The target was a DUF5133 domain-containing protein from Streptomyces, possibly just one domain of it. The site combined a proline-rich stretch near its N-terminus with a helical surface and an adjoining loop.

Target sequence: MEIANARSPQPPSPPPPGTLLPAPDVLRGHLHHLRAVRRRTLAAPDDPALRAALEDAAYTLCVLMGQRNTHSALIAAEERVAAHRLPPYAAPDGPA

The binder was a 125-residue nanobody, starting from: EVQLVESGGGLVQAGGSLRLFCAASGFNLGRSIFAWLRQAPGKRREWVAYIFRNVPLGYADSVRDRFTISRDNAKNTVSLQMNSLKPEDTAIYFCAAKELDPGNIGEVWENFDHWGQGTQVTVSS

A model of the two together, with the target as the first chain:
């Protein structure tokens, strides 16, 4: 074994889109979050904290869906949630 | 300065459980993808699990349903809970992170920027 401390290991190839997707209920929760933040941002467009929260929510969705832009990520996420026939969304009241 | 420090490795019997921790410091942890990877003796390094914020992005098929990646925002740590361990899970486990910015969203799957030194997990029968 060579001395590996001199450089970082090379990462494996990234997973292809569609093979490493979050659970549909987790994805739906993120969609609800994104929509709520978007509504608040439209009501207060000069609020830098809301703008940052919207960017973060959109970026998270892109990472979740393996898409390069928010529009494509939204379409893919909405289609996946619709395809899985989840029960009606309810506020989280499970474990703290 | 960015540091990733793994802990929690050790020797465990097959069927047992182990929890690895990755302590992160020195960068924007909320805009980073964290991953666990592993390298078994004589094998190529392989990815195990990815997480962004509190949302697992995915798991390798070989560990699905047995391993759970999670993040503790209060402690700035990423964990890997490993259940139902098998001898083939024996490897050095590495924590890695990629810092993201708004300009590189479409390149999220590129090389990781930071790596820990690794922690040994040995599963005996």
């Amino acid at each position: 074994m060579e001395i590996a401390n001199a450089r970082s290991p090379q990462p494996p190839s990234p997973p292809p889109p569609g093979t490493l997707l979050p659970a549909p209920d987790v994805l739906r929760g993120h969609l609800h979050h994104l929509r709520a933040v978007r509504r608040r941002t439209l009501a207060a467009p000069d609020d830098p904290a809301l703008r940052a929260a919207l960017e973060d929510a959109a970026y998270t969705l892109c990472v979740l869906m393996g898409q390069r832009n928010t529009h494509s990520a939204l379409i893919a996420a909405e289609e996946r949630v619709a395809a899985h026939r989840l029960p009606p969304y309810a506020a989280p009241d499970g474990p703290a | 300065e960015v540091q990733l420090v793994e802990s929690g490795g050790g020797l465990v019997q097959a069927g047992g459980s182990l929890r690895l921790f990755c302590a992160a410091s020195g960068f924007n942890l909320g805009r980073s993808i964290f991953a666990w990877l592993r390298q078994a003796p004589g094998k190529r390094r392989e990815w195990v699990a990815y997480i962004f914020r509190n949302v697992p992005l995915g798991y390798a098929d070989s560990v699905r349903d047995r391993f759970t990646i999670s993040r503790d925002n209060a402690k700035n740590t990423v964990s890997l809970q490993m259940n139902s361990l098998k001898p083939e899970d024996t490897a050095i486990y590495f924590c890695a992170a990629k810092e993201l910015d708004p300009g590189n969203i479409g390149e999220v799957w590129e090389n990781f920027d930071h790596w820990g030194q690794g922690t040994q997990v040995t599963v005996s029968s």

All structures and outcomes here were computed, and experiments might tell a different story. Numbering is sequential along each chain rather than by an antibody scheme. Each candidate was built on, and compared with, the best design so far: the incumbent.

## Candidate 1: V108R

With V108R applied, binding was predicted to strengthen. The starting nanobody could not be placed reliably on the target, whereas this one could, with Arg108 in CDR3 grazing target Thr19. So light a contact did not explain the gain, but the mutation was carried forward.

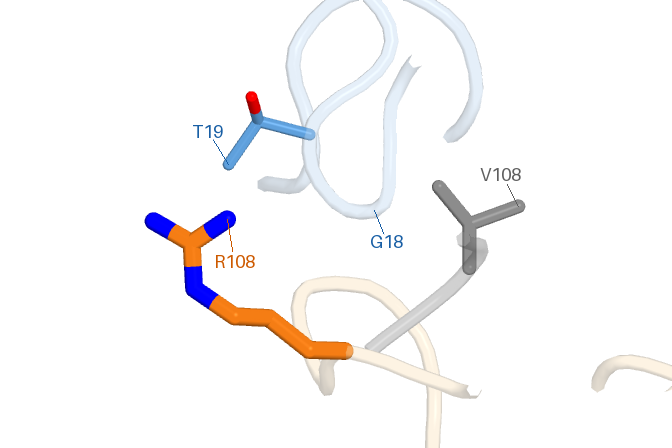
V108R near target Gly18 and Thr19, with the old binder overlaid on the new pose (old side chain gray, new orange, target residues blue). In every panel, a dashed line is a polar contact in that particular model; the text counts only contacts that most of the models share.

## Candidate 2: R108K

Set against the incumbent, R108K came out about equivalent in predicted binding. Lysine rested against target Pro16, where arginine had brushed Thr19. Either long, positive side chain seemed acceptable at this stage, and Arg108 stayed.

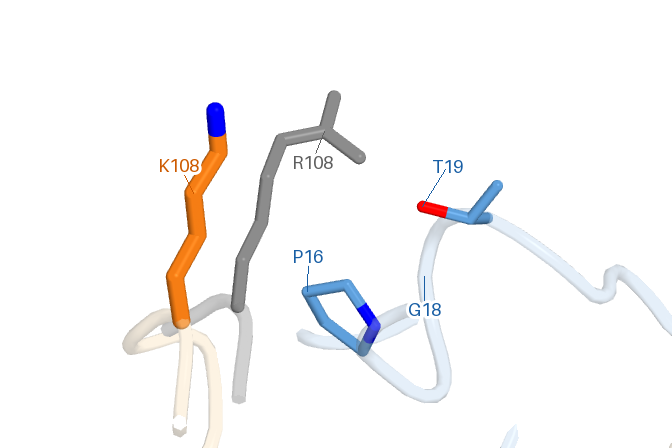
R108K beside target Pro16, Gly18 and Thr19.

## Candidate 3: L57F and G106E

Together, L57F and G106E raised predicted affinity above the incumbent's. In CDR2, Phe57 kept leucine's contact with target Leu64 and also reached Pro22. In CDR3, Glu106 formed a salt bridge with target Arg68, where glycine had only skimmed Gly66.

The pose shifted, and binder Arg108 now hydrogen-bonded to the backbone of target Val63 and Leu64 and lay against Gly66. Binder Arg53 and Ile105 lost their packing with target Tyr59 and Val63, respectively. The broader ring and the charge pair were both plausible contributors, and both mutations were kept.

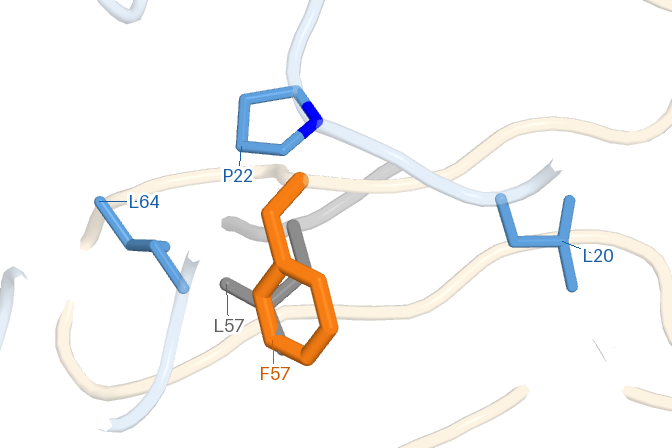
L57F among target Leu20, Pro22 and Leu64.

## Candidate 4: R53V and R108S

Think of R53V with R108S as a major downgrade to modelled binding. Arg53 in CDR2 had made a salt bridge with target Asp56 and a hydrogen bond to Thr60, while binder Arg108 had held the target backbone at Val63 and Leu64. With both long, charged side chains gone, no reliable pose emerged. The damage could not be divided between them, and the incumbent stood.

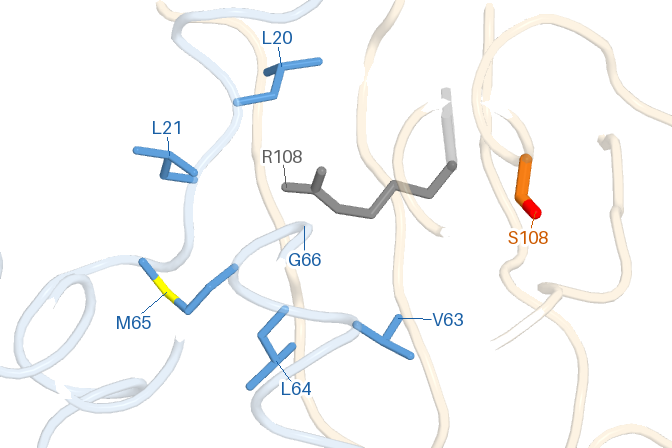
R108S overlaid on the earlier pose, near target Leu20, Val63, Leu64 and Gly66.

## Candidate 5: G58N and L100Y

The G58N and L100Y pair was computed to be affinity-reducing. Gly58 in CDR2 had made no consistent contact, and Leu100 in CDR3 had sat against target Val63. The variant had no dependable placement and was dropped. Tyrosine may have crowded the interface, or losing glycine may have strained CDR2.

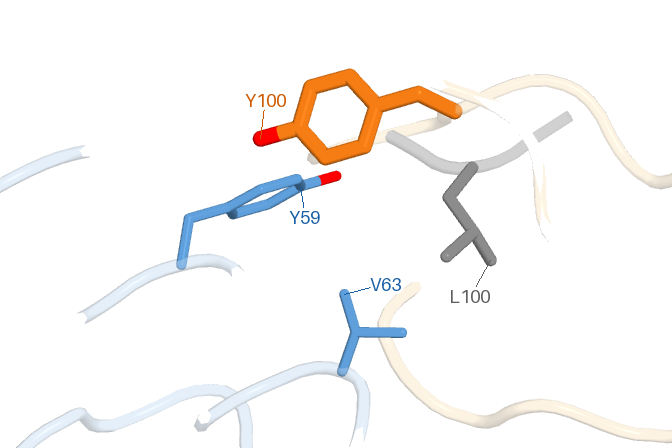
L100Y overlaid on the earlier pose, beside target Tyr59 and Val63.

## Candidate 6: G103W

I'd call G103W neutral for predicted binding. Gly103 in CDR3 had hydrogen-bonded through its backbone to target Arg68, which tryptophan merely brushed. Meanwhile, binder Ile105 gained packing against target Cys62 and Val63. The loss and gain may have cancelled, and glycine was retained.

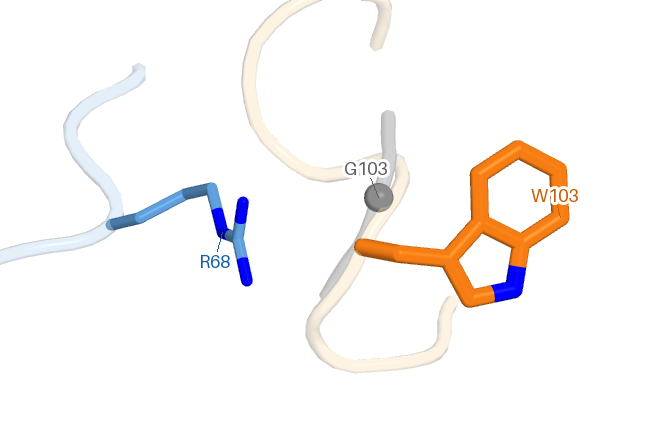
G103W next to target Arg68.

## Candidate 7: L100I and P102L

Once L100I and P102L were applied, the hold on the target was predicted to tighten. Both lay in CDR3: Ile100 preserved the contact with target Val63, and Leu102 settled against target Tyr59, where proline had only grazed Arg68. The pose shifted, separating binder Trp47 from target Pro14 and binder Ile105 from target Tyr59. New hydrophobic packing or a loop freed from proline's constraint might have outweighed those losses. The pair entered the incumbent together.

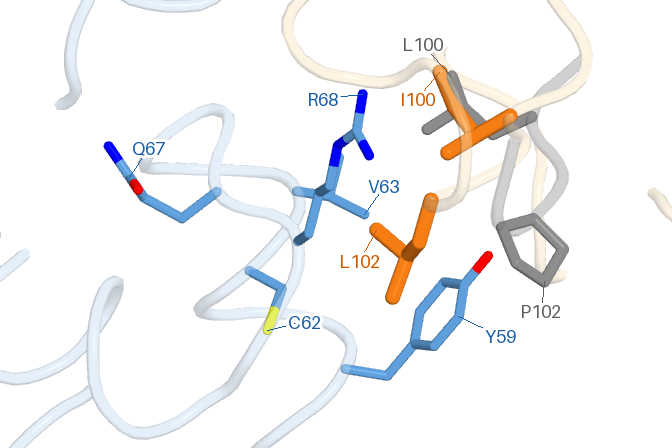
L100I and P102L near target Tyr59, Val63 and Arg68.

## Candidate 8: F52L and V55Y

Compared with the incumbent, F52L plus V55Y came out far worse in the prediction. In CDR2, Phe52 had covered target Tyr59, Thr60 and Val63, and Val55 had leaned on target Leu64. No convincing complex remained, so both mutations were discarded. Shrinking one side chain while enlarging the other probably spoiled the fit against the helix.

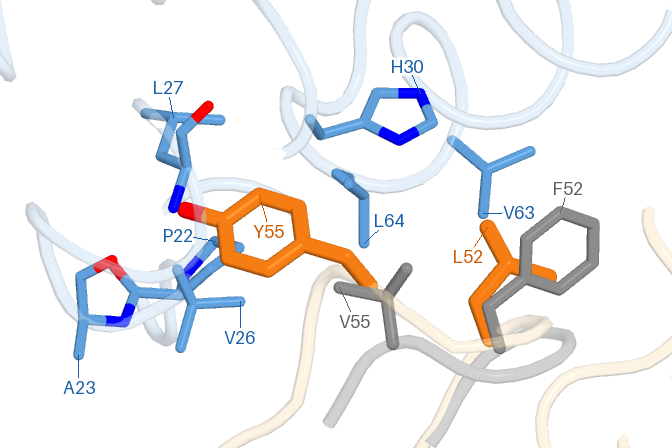
F52L and V55Y overlaid on the earlier pose, near target Val26, His30, Val63 and Leu64.

## Candidate 9: R53V

R53V alone lowered predicted affinity from the incumbent's baseline. Binder Arg53 had formed a salt bridge with target Asp56 and hydrogen bonds to that residue's backbone and to Thr60. Valine, short and nonpolar, managed only a faint touch on Thr60. This single mutation suggested that the polar contacts mattered, and arginine stayed.

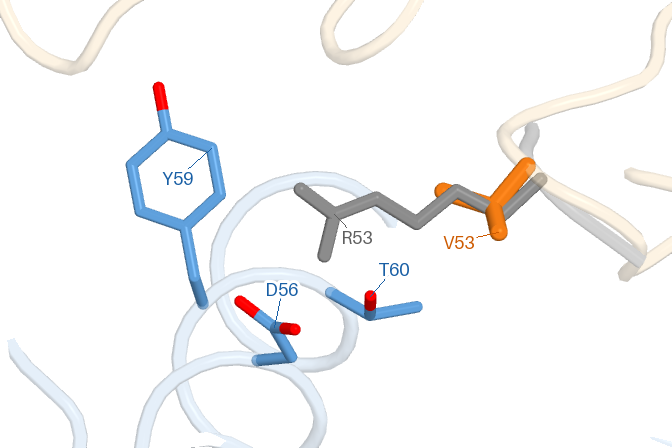
R53V facing target Asp56, Tyr59 and Thr60.

## Candidate 10: E106G

The reversion E106G amounted to a downgrade in expected binding. The salt bridge to target Arg68 gave way to a glancing contact with Gly66, and the pose shifted. Binder Ile105 picked up target Cys62, evidently too little to compensate. Glu106 was retained, now with evidence that it contributed individually.

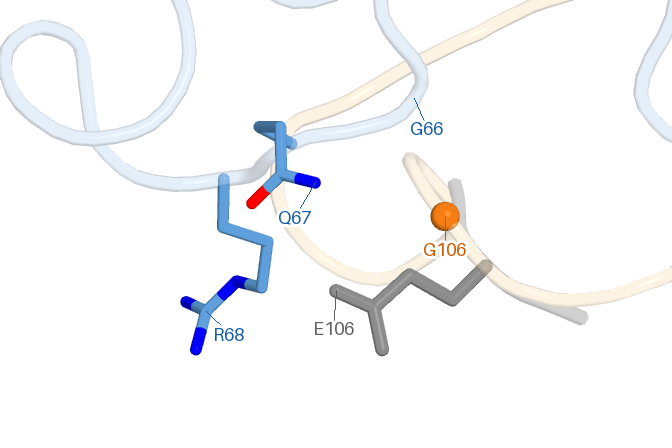
E106G beside target Gly66, Gln67 and Arg68.

## Candidate 11: F52N and L102W

In the modelled complex, F52N with L102W was an affinity-reducing change. Binder Asn52 offered a hydrogen bond to target Thr60 in place of phenylalanine's broad packing. Binder Trp102 spread beyond target Tyr59 to Glu55 and Ala58, and the nanobody took a different pose. Losing the ring at position 52 was a plausible cause, though it was not tested alone. Neither mutation was kept.

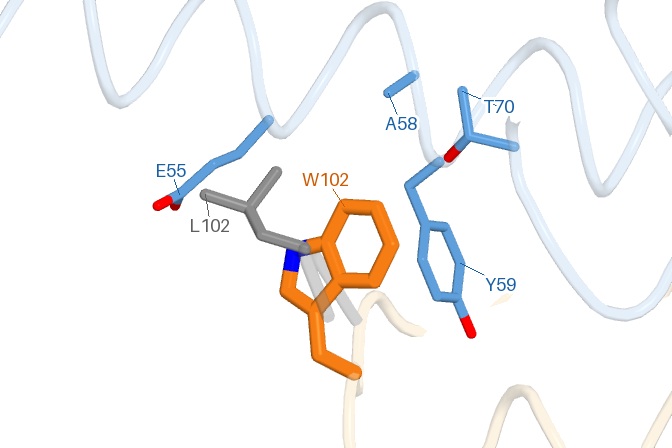
L102W near target Glu55, Ala58 and Tyr59, with the old binder overlaid on the new pose.

## Candidate 12: Y50D

I'd call Y50D a loser for predicted binding. Tyr50 in CDR2 had rested on target Leu20, whereas aspartate paired with target Arg68 in a different pose. A new salt bridge apparently did not repay the lost packing and the rearrangement, so tyrosine remained.

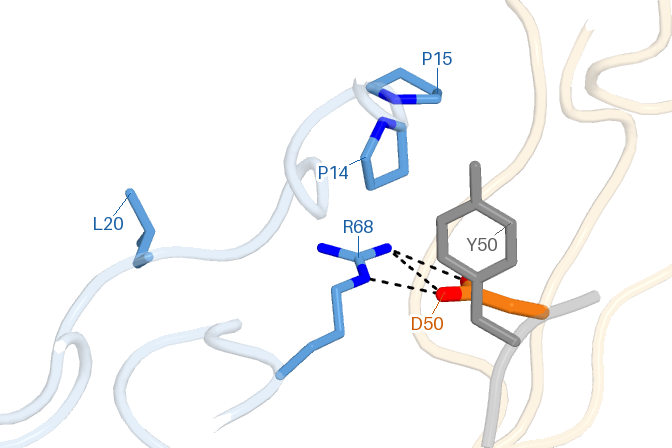
Y50D with target Pro14, Pro15, Leu20 and Arg68.

## Candidate 13: W109F

With W109F, binding was expected to stay about the same. This CDR3 position traded tryptophan's contact with target Pro14 for phenylalanine's with Leu20. It looked like an even exchange of nonpolar contacts, and the incumbent was unchanged.

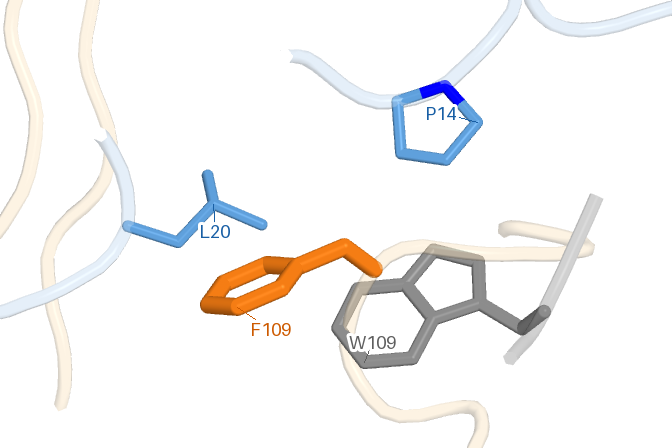
W109F near target Pro14 and Leu20, with the old binder overlaid on the new pose.

## Candidate 14: R53K and F57L

Against the incumbent, R53K plus F57L was predicted to bind worse. Binder Lys53 kept the positive charge but only skimmed target Asp56 and Thr60, perhaps because it lacked arginine's forked set of hydrogen-bond donors. Binder Leu57 made light contacts where phenylalanine had pressed on target Pro22 and Leu64, and binder Tyr50 lost target Leu20. Both sites loosened despite the conservative chemistry, and the pair was rejected.

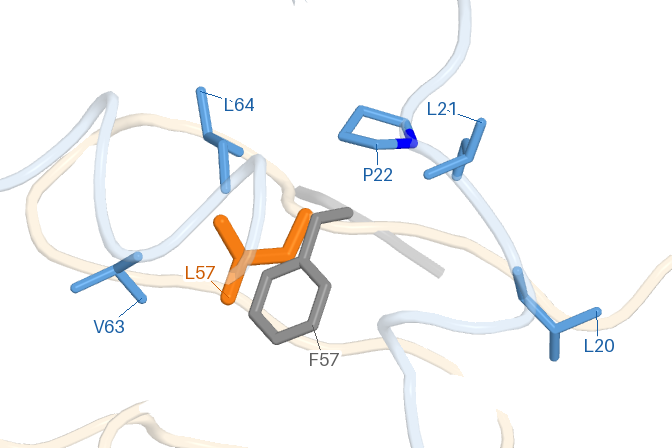
F57L among target Leu20, Leu21, Pro22 and Leu64.

## Candidate 15: F57L and R108A

F57L with R108A lowered computed affinity relative to the incumbent. Binder Leu57 held target Leu64 but not Pro22, and binder Ile100 lost target Val63. Neither arginine nor alanine at position 108 made a lasting contact in this comparison. That pointed toward the missing ring without proving it responsible. The incumbent stood.

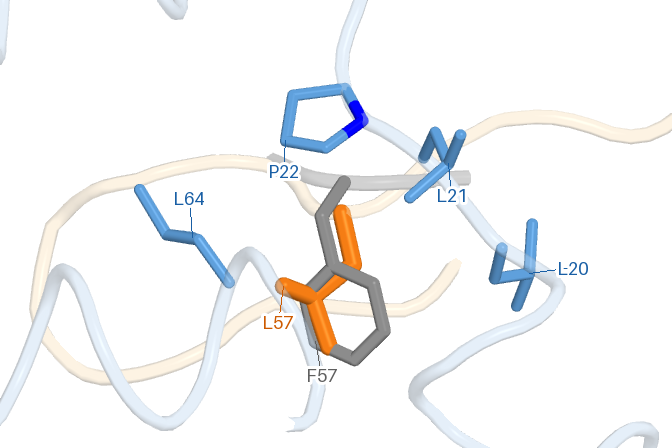
F57L beside target Leu20, Leu21, Pro22 and Leu64.

## Candidate 16: V55I

Think of V55I as an upgrade to predicted binding. One extra carbon let this CDR2 residue reach target His30 while keeping Leu64. Binder Phe57 and Arg108 also gained packing against target Leu20. A modest extension seemed to fill available space, whereas the much larger tyrosine had fared badly alongside F52L. Ile55 was carried forward.

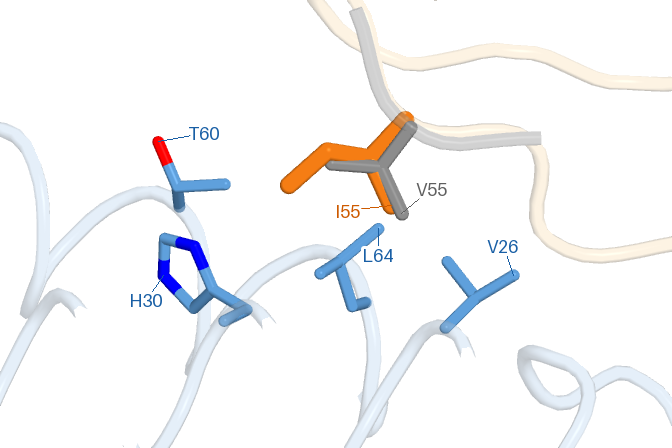
V55I among target Val26, His30, Thr60 and Leu64.

## Candidate 17: W109G

W109G was affinity-enhancing in the model. Binder Trp109 had lain against target Pro14, Pro15 and Leu20, while glycine just grazed the latter two. Binder Ile105 also lost target Gln67. The contacts did not explain the improvement, though glycine might have eased the CDR3 backbone. The mutation was kept.

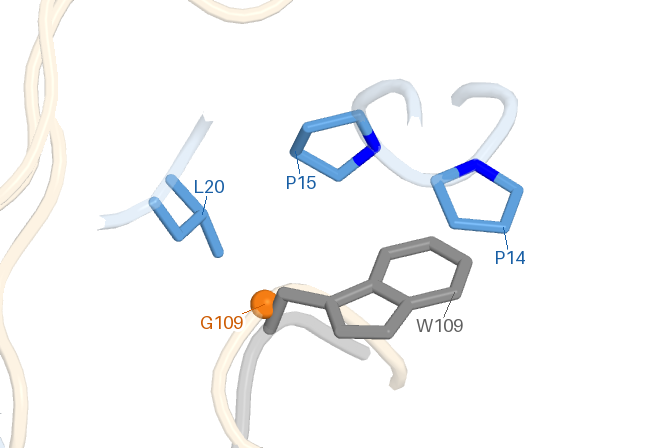
W109G near target Pro14, Pro15 and Leu20.

## Candidate 18: D101T and R108M

I'd call D101T with R108M a heavy loser for predicted binding. In CDR3, Thr101 gave up aspartate's faint contact with target Tyr59. Binder Met108 lay on target Val63, losing arginine's hydrogen bond to the Leu20 backbone and its packing on Leu20 and Gly66.

Elsewhere, binder Arg31 gained salt bridges to target Glu55 and Asp56, and binder Arg53 swapped its bond to the Asp56 backbone for a salt bridge. Binder Ile33 and Phe57 lost target Val63 and Pro22, respectively. Methionine's side chain cannot donate a hydrogen bond, which may have mattered, but D101T could also have disturbed the loop. Both were dropped.

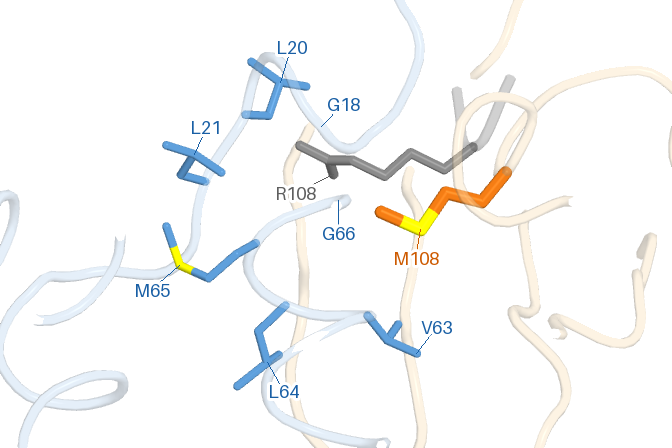
R108M near target Leu20, Val63 and Gly66.

## What the target wanted

The best design was candidate 17, carrying V55I, L57F, L100I, P102L, G106E, V108R and W109G. It was predicted to bind far better than the start, with a confidently modelled interface.

Final sequence: EVQLVESGGGLVQAGGSLRLFCAASGFNLGRSIFAWLRQAPGKRREWVAYIFRNIPFGYADSVRDRFTISRDNAKNTVSLQMNSLKPEDTAIYFCAAKEIDLGNIEERGENFDHWGQGTQVTVSS

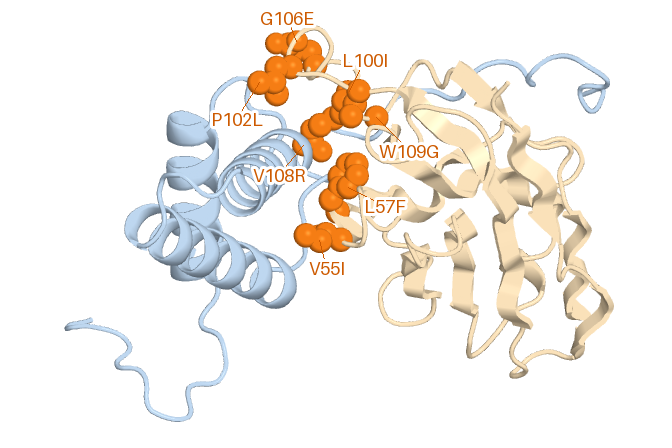
The final complex, with the target pale blue, the binder pale orange and side chains that differ from the start as orange spheres.

The predictions favored hydrophobic coverage of target Tyr59, Val63 and Leu64, supplied by an aromatic Phe52 and aliphatic Ile55, Ile100 and Leu102 on the binder. The ring of binder Phe57 spanned from target Leu64 to Leu20 and Pro22, while binder Tyr50 and framework Trp47 lay along the proline-rich stretch.

Around that core, they favored binder Arg53 for hydrogen bonds to target Asp56 and Thr60, and an acidic Glu106 opposite target Arg68. Binder position 108 suited a long, positive side chain: lysine matched arginine early on, and arginine ended up bonded to the target's Leu20 backbone. Binder position 109 needed no bulk, and tryptophan at 103 brought no gain.

They argued against valine at binder position 53, glycine at 106 and aspartate at 50. Candidates that removed the rings at 52 or 57, or the charge at 108, also fared worse, although always with a second mutation present. Extra salt bridges did not rescue predicted binding when established packing was lost along the way.